The target is a RelE/ParE family toxin from a type II toxin-antitoxin system: MFNLELSPDAFKFLKKSTKEVVSRVMNKIDKLREEPFPSDVKRIVNRKEKIFRVRVGDYRIQYIVDQTKNTIIISQIAKRARAY

The starting binder is a nanobody (VHH) of 123 residues: QLQLVESGGGLVQAGGSLRLSCTASGFLLSMGWFRQGPGKEREFVASINVLTGKTYYADSVKGRFTISRDNAKNTLYLQMNSLKSEDTAVYYCAASWRISSGGYLEESFVKYWGKGTRVTVSS

A model of the two together, with the target as the first chain:
């Protein structure tokens, strides 16, 4: 299981969230700590850094996998709304 | 820059109790307590995951020490009961954006340290 790091922005997002949202997002993060490359993962290819993204309902989790330090670094968590 | 200030240390007789406080300018993902006894290396005492509330304790303090927090005051506590001479140490408040695979605050992950507060347990 990987170590976990949250960026300040990801931490602030979760602090402002309801208990239900924190639980859902943290469950997905714990699954990433066991398997960092799930079938639903996307890599953001326009960056020099290897940044990965997964979804939890209406939320997106962006993260980096540091294999040398055995750490998942959550860089951003955001809600996405779609306009018509 | 996070600031951590401990208080509540002092002299106490064996079997007694003390409560340490750590006033923080803000909490991070993991908050905790370490201690360094005379002639010893600094060791983990307890930590808490600020998002989930889950707590972790060194085996030497389980059942005697309780970590807690007051989110409104940004204050971390360590309630120390049934104190022993082996608990004599400088106690440090610690904070990190990172937790170990086991969930606790590993010393190498600590980003911010307090200045420490001295606890002396007399027989």
């Amino acid at each position: 299981m990987f170590n976990l790091e949250l960026s300040p922005d990801a931490f602030k997002f979760l602090k402002k969230s309801t208990k239900e949202v924190v639980s859902r997002v943290m469950n997905k993060i714990d699954k990433l700590r066991e398997e960092p490359f799930p079938s639903d993962v996307k890599r953001i290819v326009n960056r020099k850094e290897k940044i990965f993204r997964v979804r939890v309902g209406d939320y997106r989790i962006q993260y980096i996998v540091d294999q040398t330090k055995n750490t998942i670094i959550i860089s951003q968590i955001a809600k996405r709304a779609r306009a018509y | 820059q996070l600031q951590l200030v401990e208080s509540g240390g002092g002299l106490v007789q064996a079997g007694g109790s003390l409560r340490l406080s750590c006033t923080a300018s803000g909490f991070l993902l993991s908050m905790g307590w370490f201690r360094q006894g005379p002639g010893k290396e600094r060791e983990f005492v307890a930590s808490i995951n600020v998002l989930t509330g889950k707590t972790y304790y060194a085996d030497s303090v389980k059942g005697r020490f309780t970590i807690s927090r007051d989110n409104a005051k940004n204050t971390l506590y360590l309630q120390m009961n049934s104190l022993k001479s082996e608990d004599t140490a400088v106690y440090y408040c610690a904070a990190s954006w990172r937790i170990s695979s086991g969930g606790y605050l590993e010393e190498s992950f600590v980003k911010y340290w307090g200045k420490g507060t001295r606890v002396t347990v007399s027989s």

Residues are numbered sequentially along each chain, without an antibody numbering scheme. All structures and binding outcomes here are predicted from models of the interface, and none is measured.

The site lies mostly near the target's N terminus, where a strand leads into a helix. Binder W97 and I99 form backbone-to-backbone hydrogen bonds with L6 and L4 of the target strand, and between them binder R98 makes a salt bridge with target E5. On the helix, target F11 is surrounded by binder L29, V50, L51 and W97. Elsewhere, binder S101 meets target M1 and N3, binder F109 also rests on N3, and binder S100 makes a backbone hydrogen bond to target R33.

## Variant 1: I99A

Replacing binder I99 with alanine greatly reduces predicted binding. This position lies in CDR3, the nanobody's third binding loop, where isoleucine both pairs with the backbone of target L4 and packs against that residue. Alanine keeps the hydrogen bond but loses the packing. Binder V50 also loses touch with target F11, while binder T52 picks up target M26. Backbone pairing alone seems insufficient here, and the starting design remains the running best.

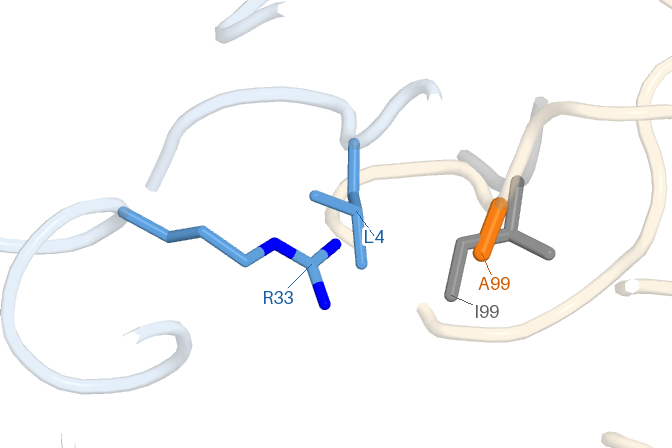
Close-up of I99A beside target L4 and R33, with the old side chain in gray, the new one in orange and target residues in blue. Here and below, any dashes link polar atoms that lie close in one sampled model; the text goes by what most predictions agree on, which may be fewer bonds.

## Variant 2: F109R

The F109R variant is predicted to bind much worse. Binder F109 lies against N3 on the target strand, and with arginine in its place the complex cannot be modeled reliably. There are therefore no new contacts to interpret, though a flat ring may cover the asparagine better than a flexible, charged chain can. F109 stays.

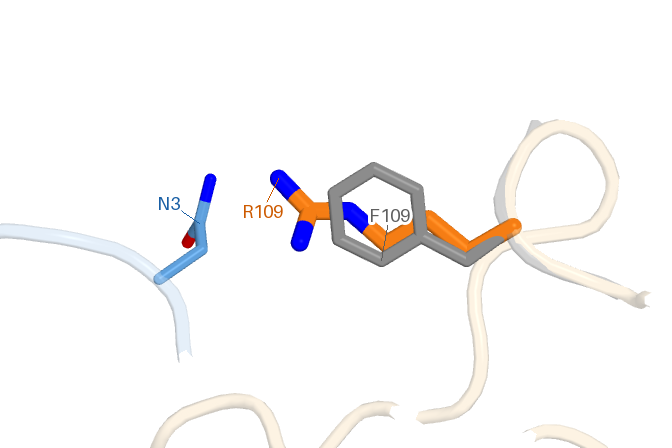
The F109R replacement, shown with target N3.

## Variant 3: V50I

With V50I, predicted binding is improved. Binder position 50 contacts F11 on the target helix both before and after the replacement. Isoleucine keeps valine's branched shape and adds a carbon, which may let it fit more closely against the aromatic ring. This variant becomes the running best.

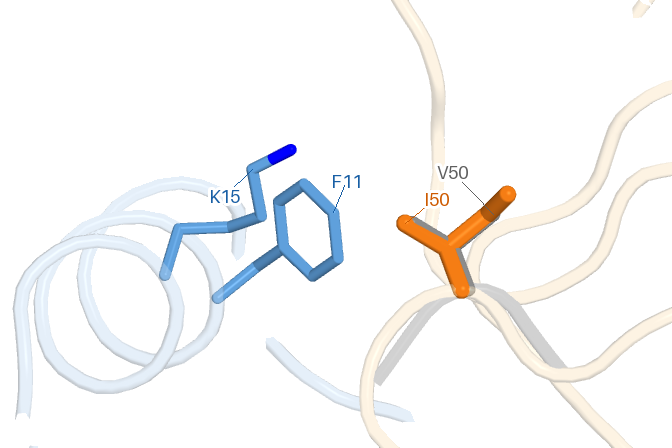
Binder V50I alongside target F11 and K15.

## Variant 4: S100N

S100N, in CDR3, is predicted to be advantageous. Asparagine makes a backbone hydrogen bond to target R33 just as serine does, so the contacts do not explain the gain. Both side chains are polar and uncharged, a reasonable match for a position near an arginine. N100 joins I50 in the running best.

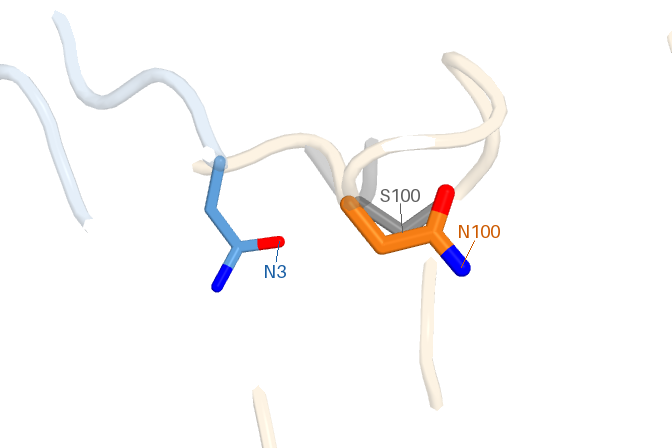
A view of S100N with target N3.

## Variant 5: W97L

Predicted binding is sharply reduced by W97L. Binder W97 bridges two parts of the site: its backbone pairs with target L6 on the strand, while it packs against target P8 and F11 on the helix. The leucine variant yields no trustworthy binding arrangement. Leucine is hydrophobic too, which suggests that the size or flatness of tryptophan matters. The replacement is dropped.

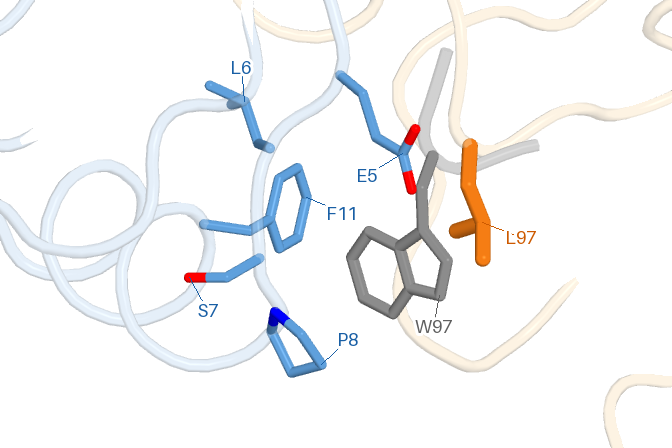
W97L, with target E5, L6, S7, P8 and F11 drawn.

## Variant 6: W97Q

W97Q, at the same binder position, is predicted to be severely damaging. Again the model cannot place the binder with confidence. Glutamine can donate a hydrogen bond, as tryptophan can, but its polar amide is probably a poor substitute for a broad ring against target P8 and F11. The running best keeps W97.

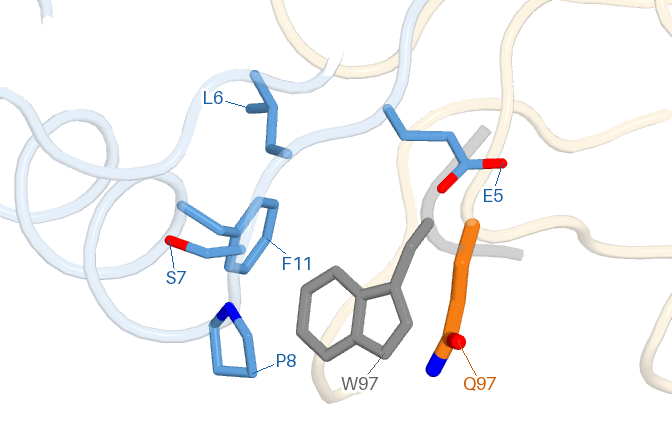
W97Q beside the target stretch from E5 to P8, along with F11.

## Variant 7: F27W

F27W leaves predicted binding essentially unchanged. Binder F27, in the first binding loop (CDR1), only grazes target F11, whereas the larger tryptophan packs against it. The closer contact brings no evident benefit, perhaps because other binder residues already cover much of that ring. F27 is retained.

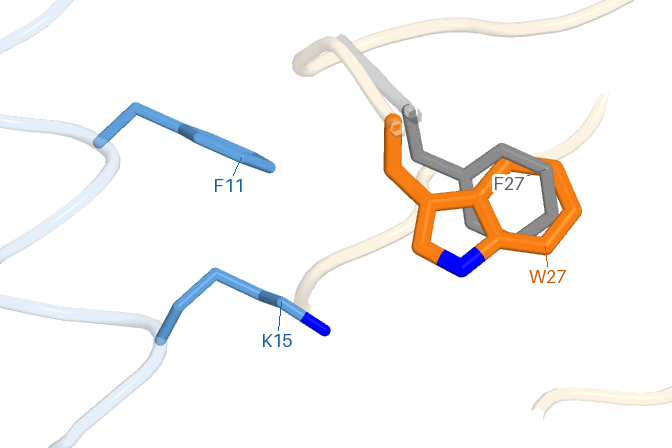
Close-up of F27W with target F11 and K15.

## Variant 8: L29F

The nanobody carrying L29F is predicted to bind better. Leucine at this CDR1 position touches target L6 and F11. Phenylalanine keeps both and extends to target L4, while binder R98 gains a contact with target T71. The larger ring plausibly fills more of the hydrophobic surface between strand and helix. F29 is carried forward with I50 and N100.

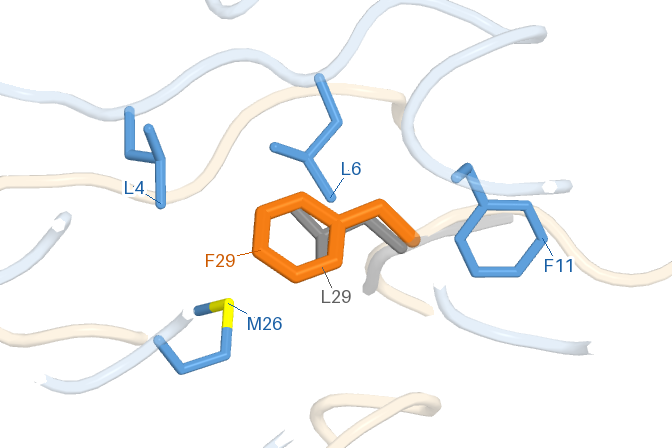
L29F among target L4, L6, F11 and M26.

## Variant 9: W97I

W97I reduces predicted binding. Isoleucine preserves the backbone pairing with target L6 and touches target E5, but tryptophan's contacts with target P8 and F11 are gone. Together with the leucine and glutamine variants, this suggests that binder position 97 needs a side chain broad enough to reach the helix while its backbone holds the strand. W97 stays.

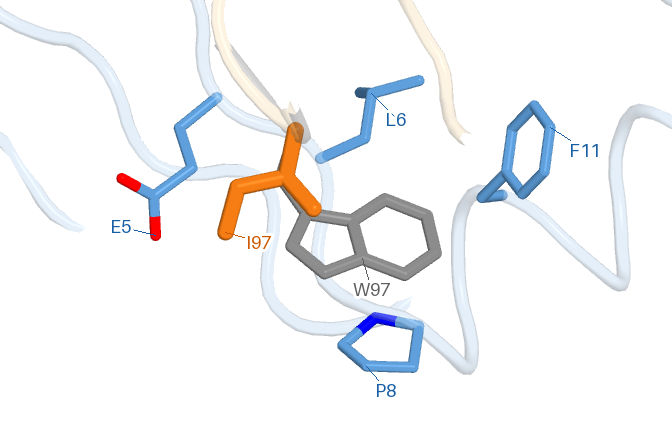
The W97I replacement with target E5, L6, P8 and F11.

## Variant 10: L51F

With L51F, the design is predicted to bind worse. In the running best, binder L51 sits against target F11, L14 and K15. Phenylalanine keeps these and adds target L6, V22 and M26, and binder F29 and T52 also reach M26. However, binder F29 loses target F11 and binder R98 loses target T71. The ring may win its extra contacts by displacing well-seated neighbors, so touching more of the target need not mean a better fit. L51 is kept.

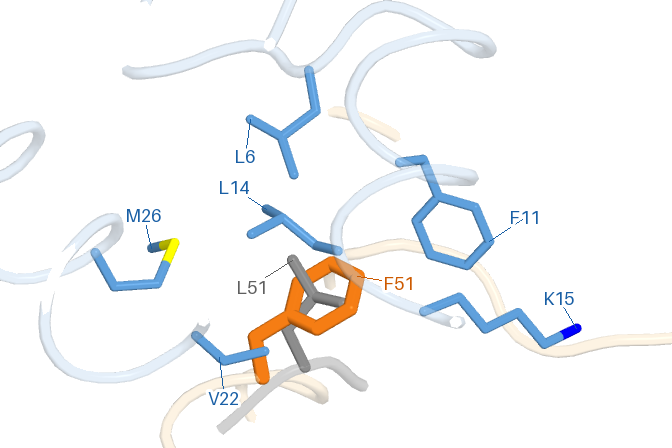
L51F, shown with target L6, F11, L14, K15, V22 and M26.

## Variant 11: I99F

I99F is predicted to be highly damaging. Phenylalanine retains both the backbone hydrogen bond and the packing with target L4, and the only contact lost is between binder R98 and target T71. That hardly explains so large an effect. One possibility is that a rigid ring fits poorly in the space that branched isoleucine occupies. The running best keeps I99.

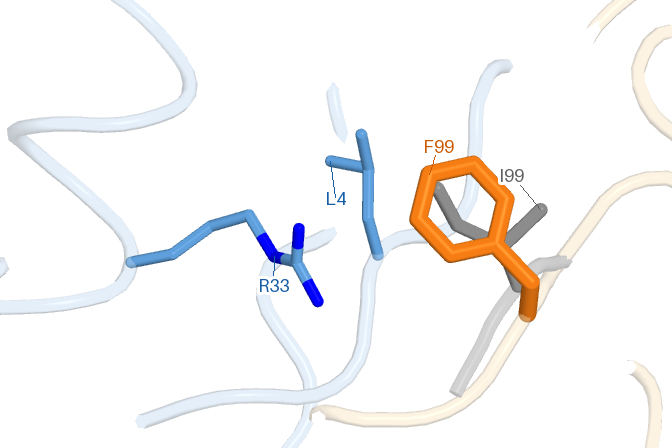
Binder I99F next to target L4 and R33.

## Variant 12: I50V

I50V, which restores the starting residue, is predicted to be tolerated, with little change either way. Both side chains contact target F11. Isoleucine's earlier advantage arises in a binder without N100 or F29, so its value may depend on context. Binder F29 also touches F11 and could make the extra carbon less useful, although no variant isolates that idea. I50 remains in the running best.

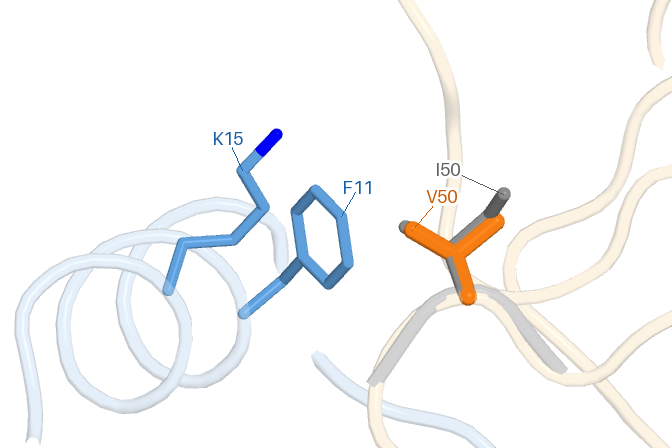
A view of I50V with target F11 and K15.

## Variant 13: I99Y

Predicted binding is greatly reduced with I99Y. Tyrosine maintains the backbone pairing and packing with target L4, but binder R98 loses target T71. A backbone hydrogen bond from binder S101 to target R33, present in the running best, also disappears. Since alanine and both aromatic residues fare badly, position 99 appears to need an intermediate size. I99 is retained.

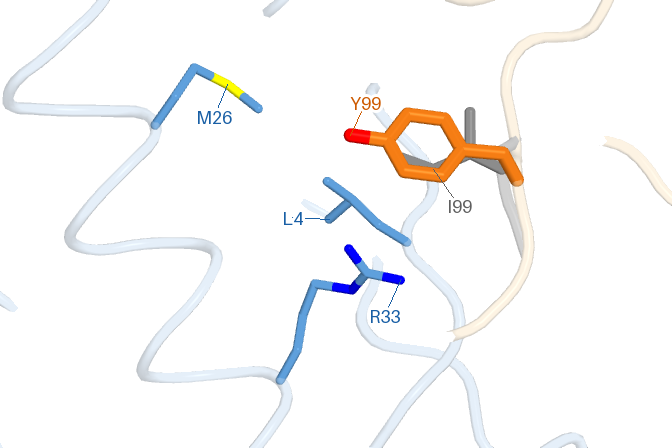
I99Y, with target L4, M26 and R33 drawn.

## Variant 14: R98Y

The R98Y variant is predicted to bind far worse. Binder R98 lies against target E5 and T71 and forms a salt bridge with E5. With tyrosine, no dependable model of the complex emerges. Either the lost charge or the bulky ring could be responsible, and this variant alone cannot separate them. It is not carried forward.

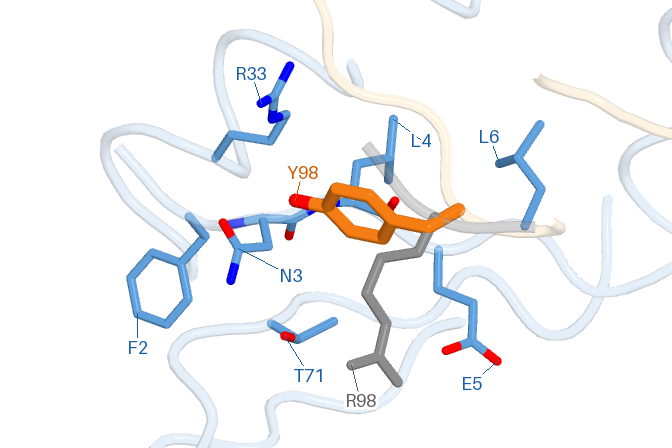
R98Y overlaid on the running best's pose, with target F2 through L6, R33 and T71.

## Variant 15: R98S

With R98S, predicted binding is about unchanged. Serine still touches target E5, but gives up the salt bridge and the contact with target T71. The charge pair thus appears dispensable, perhaps because its attraction is offset by the cost of removing water from the charged groups. This points to tyrosine's bulk or shape as the likelier problem in the previous variant. The running best keeps R98.

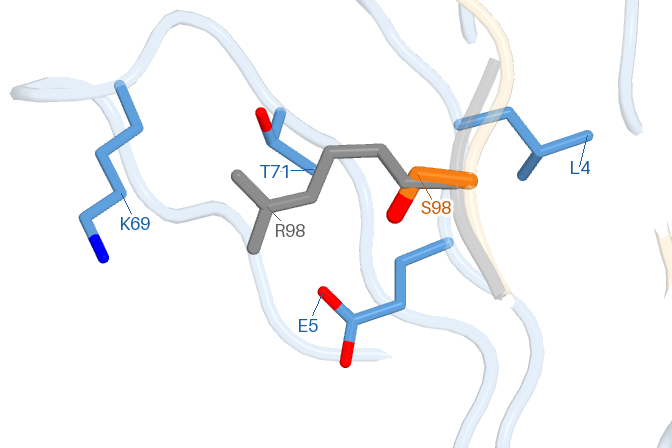
Close-up of R98S with target L4, E5, K69 and T71.

## Variant 16: G103Q

G103Q is predicted to be damaging. Binder G103, in CDR3, only brushes target R33. Glutamine makes similarly faint contact with target M1, D30 and R33, while binder S101 loses its backbone hydrogen bond to R33. Glycine allows backbone angles that other residues disfavor, so replacing it may distort the loop. G103 stays.

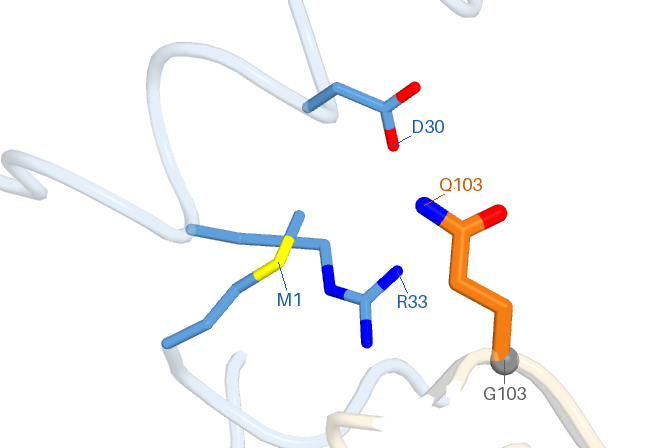
G103Q near target M1, D30 and R33.

## The resulting design

The overall best combines L29F, V50I and S100N and is predicted to bind much better than the starting nanobody, with a confidently modeled interface. Its sequence is: QLQLVESGGGLVQAGGSLRLSCTASGFLFSMGWFRQGPGKEREFVASINILTGKTYYADSVKGRFTISRDNAKNTLYLQMNSLKSEDTAVYYCAASWRINSGGYLEESFVKYWGKGTRVTVSS

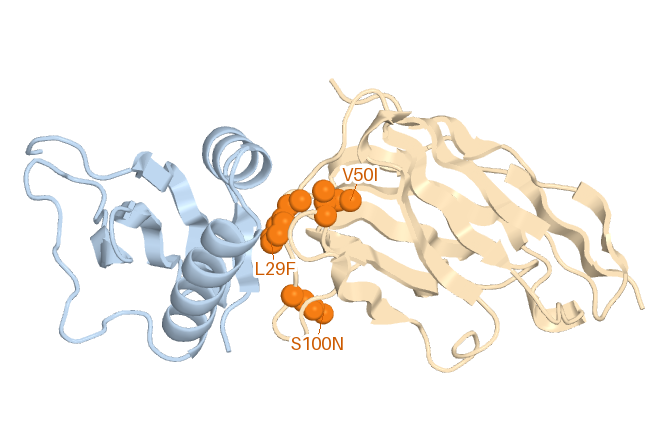
The whole final complex, with the target in pale blue, the binder in pale orange and the side chains that differ from the start as orange spheres.

## What this target wants from a binder

The predictions favor a binder that pairs its backbone with target L4 and L6 while covering the hydrophobic surface around target F11. Binder positions 97 and 99 carry this pairing and are selective about their side chains: broad tryptophan at 97 and medium-sized, branched isoleucine at 99. Around F11, the favored binder residues are phenylalanine at 29, leucine at 51 and isoleucine at 50, where valine does about as well in the final design.

At the polar part of the site, the models favor binder N100 near target R33, binder F109 against target N3, and glycine at binder position 103. Binder position 98 accepts arginine or serine, so its salt bridge appears optional.

The predictions argue against smaller, nonaromatic residues at binder position 97, alanine at 99, arginine at 109 and glutamine at 103. They also disfavor the aromatic rings tried at 51, 98 and 99, even where a ring reaches more of the target.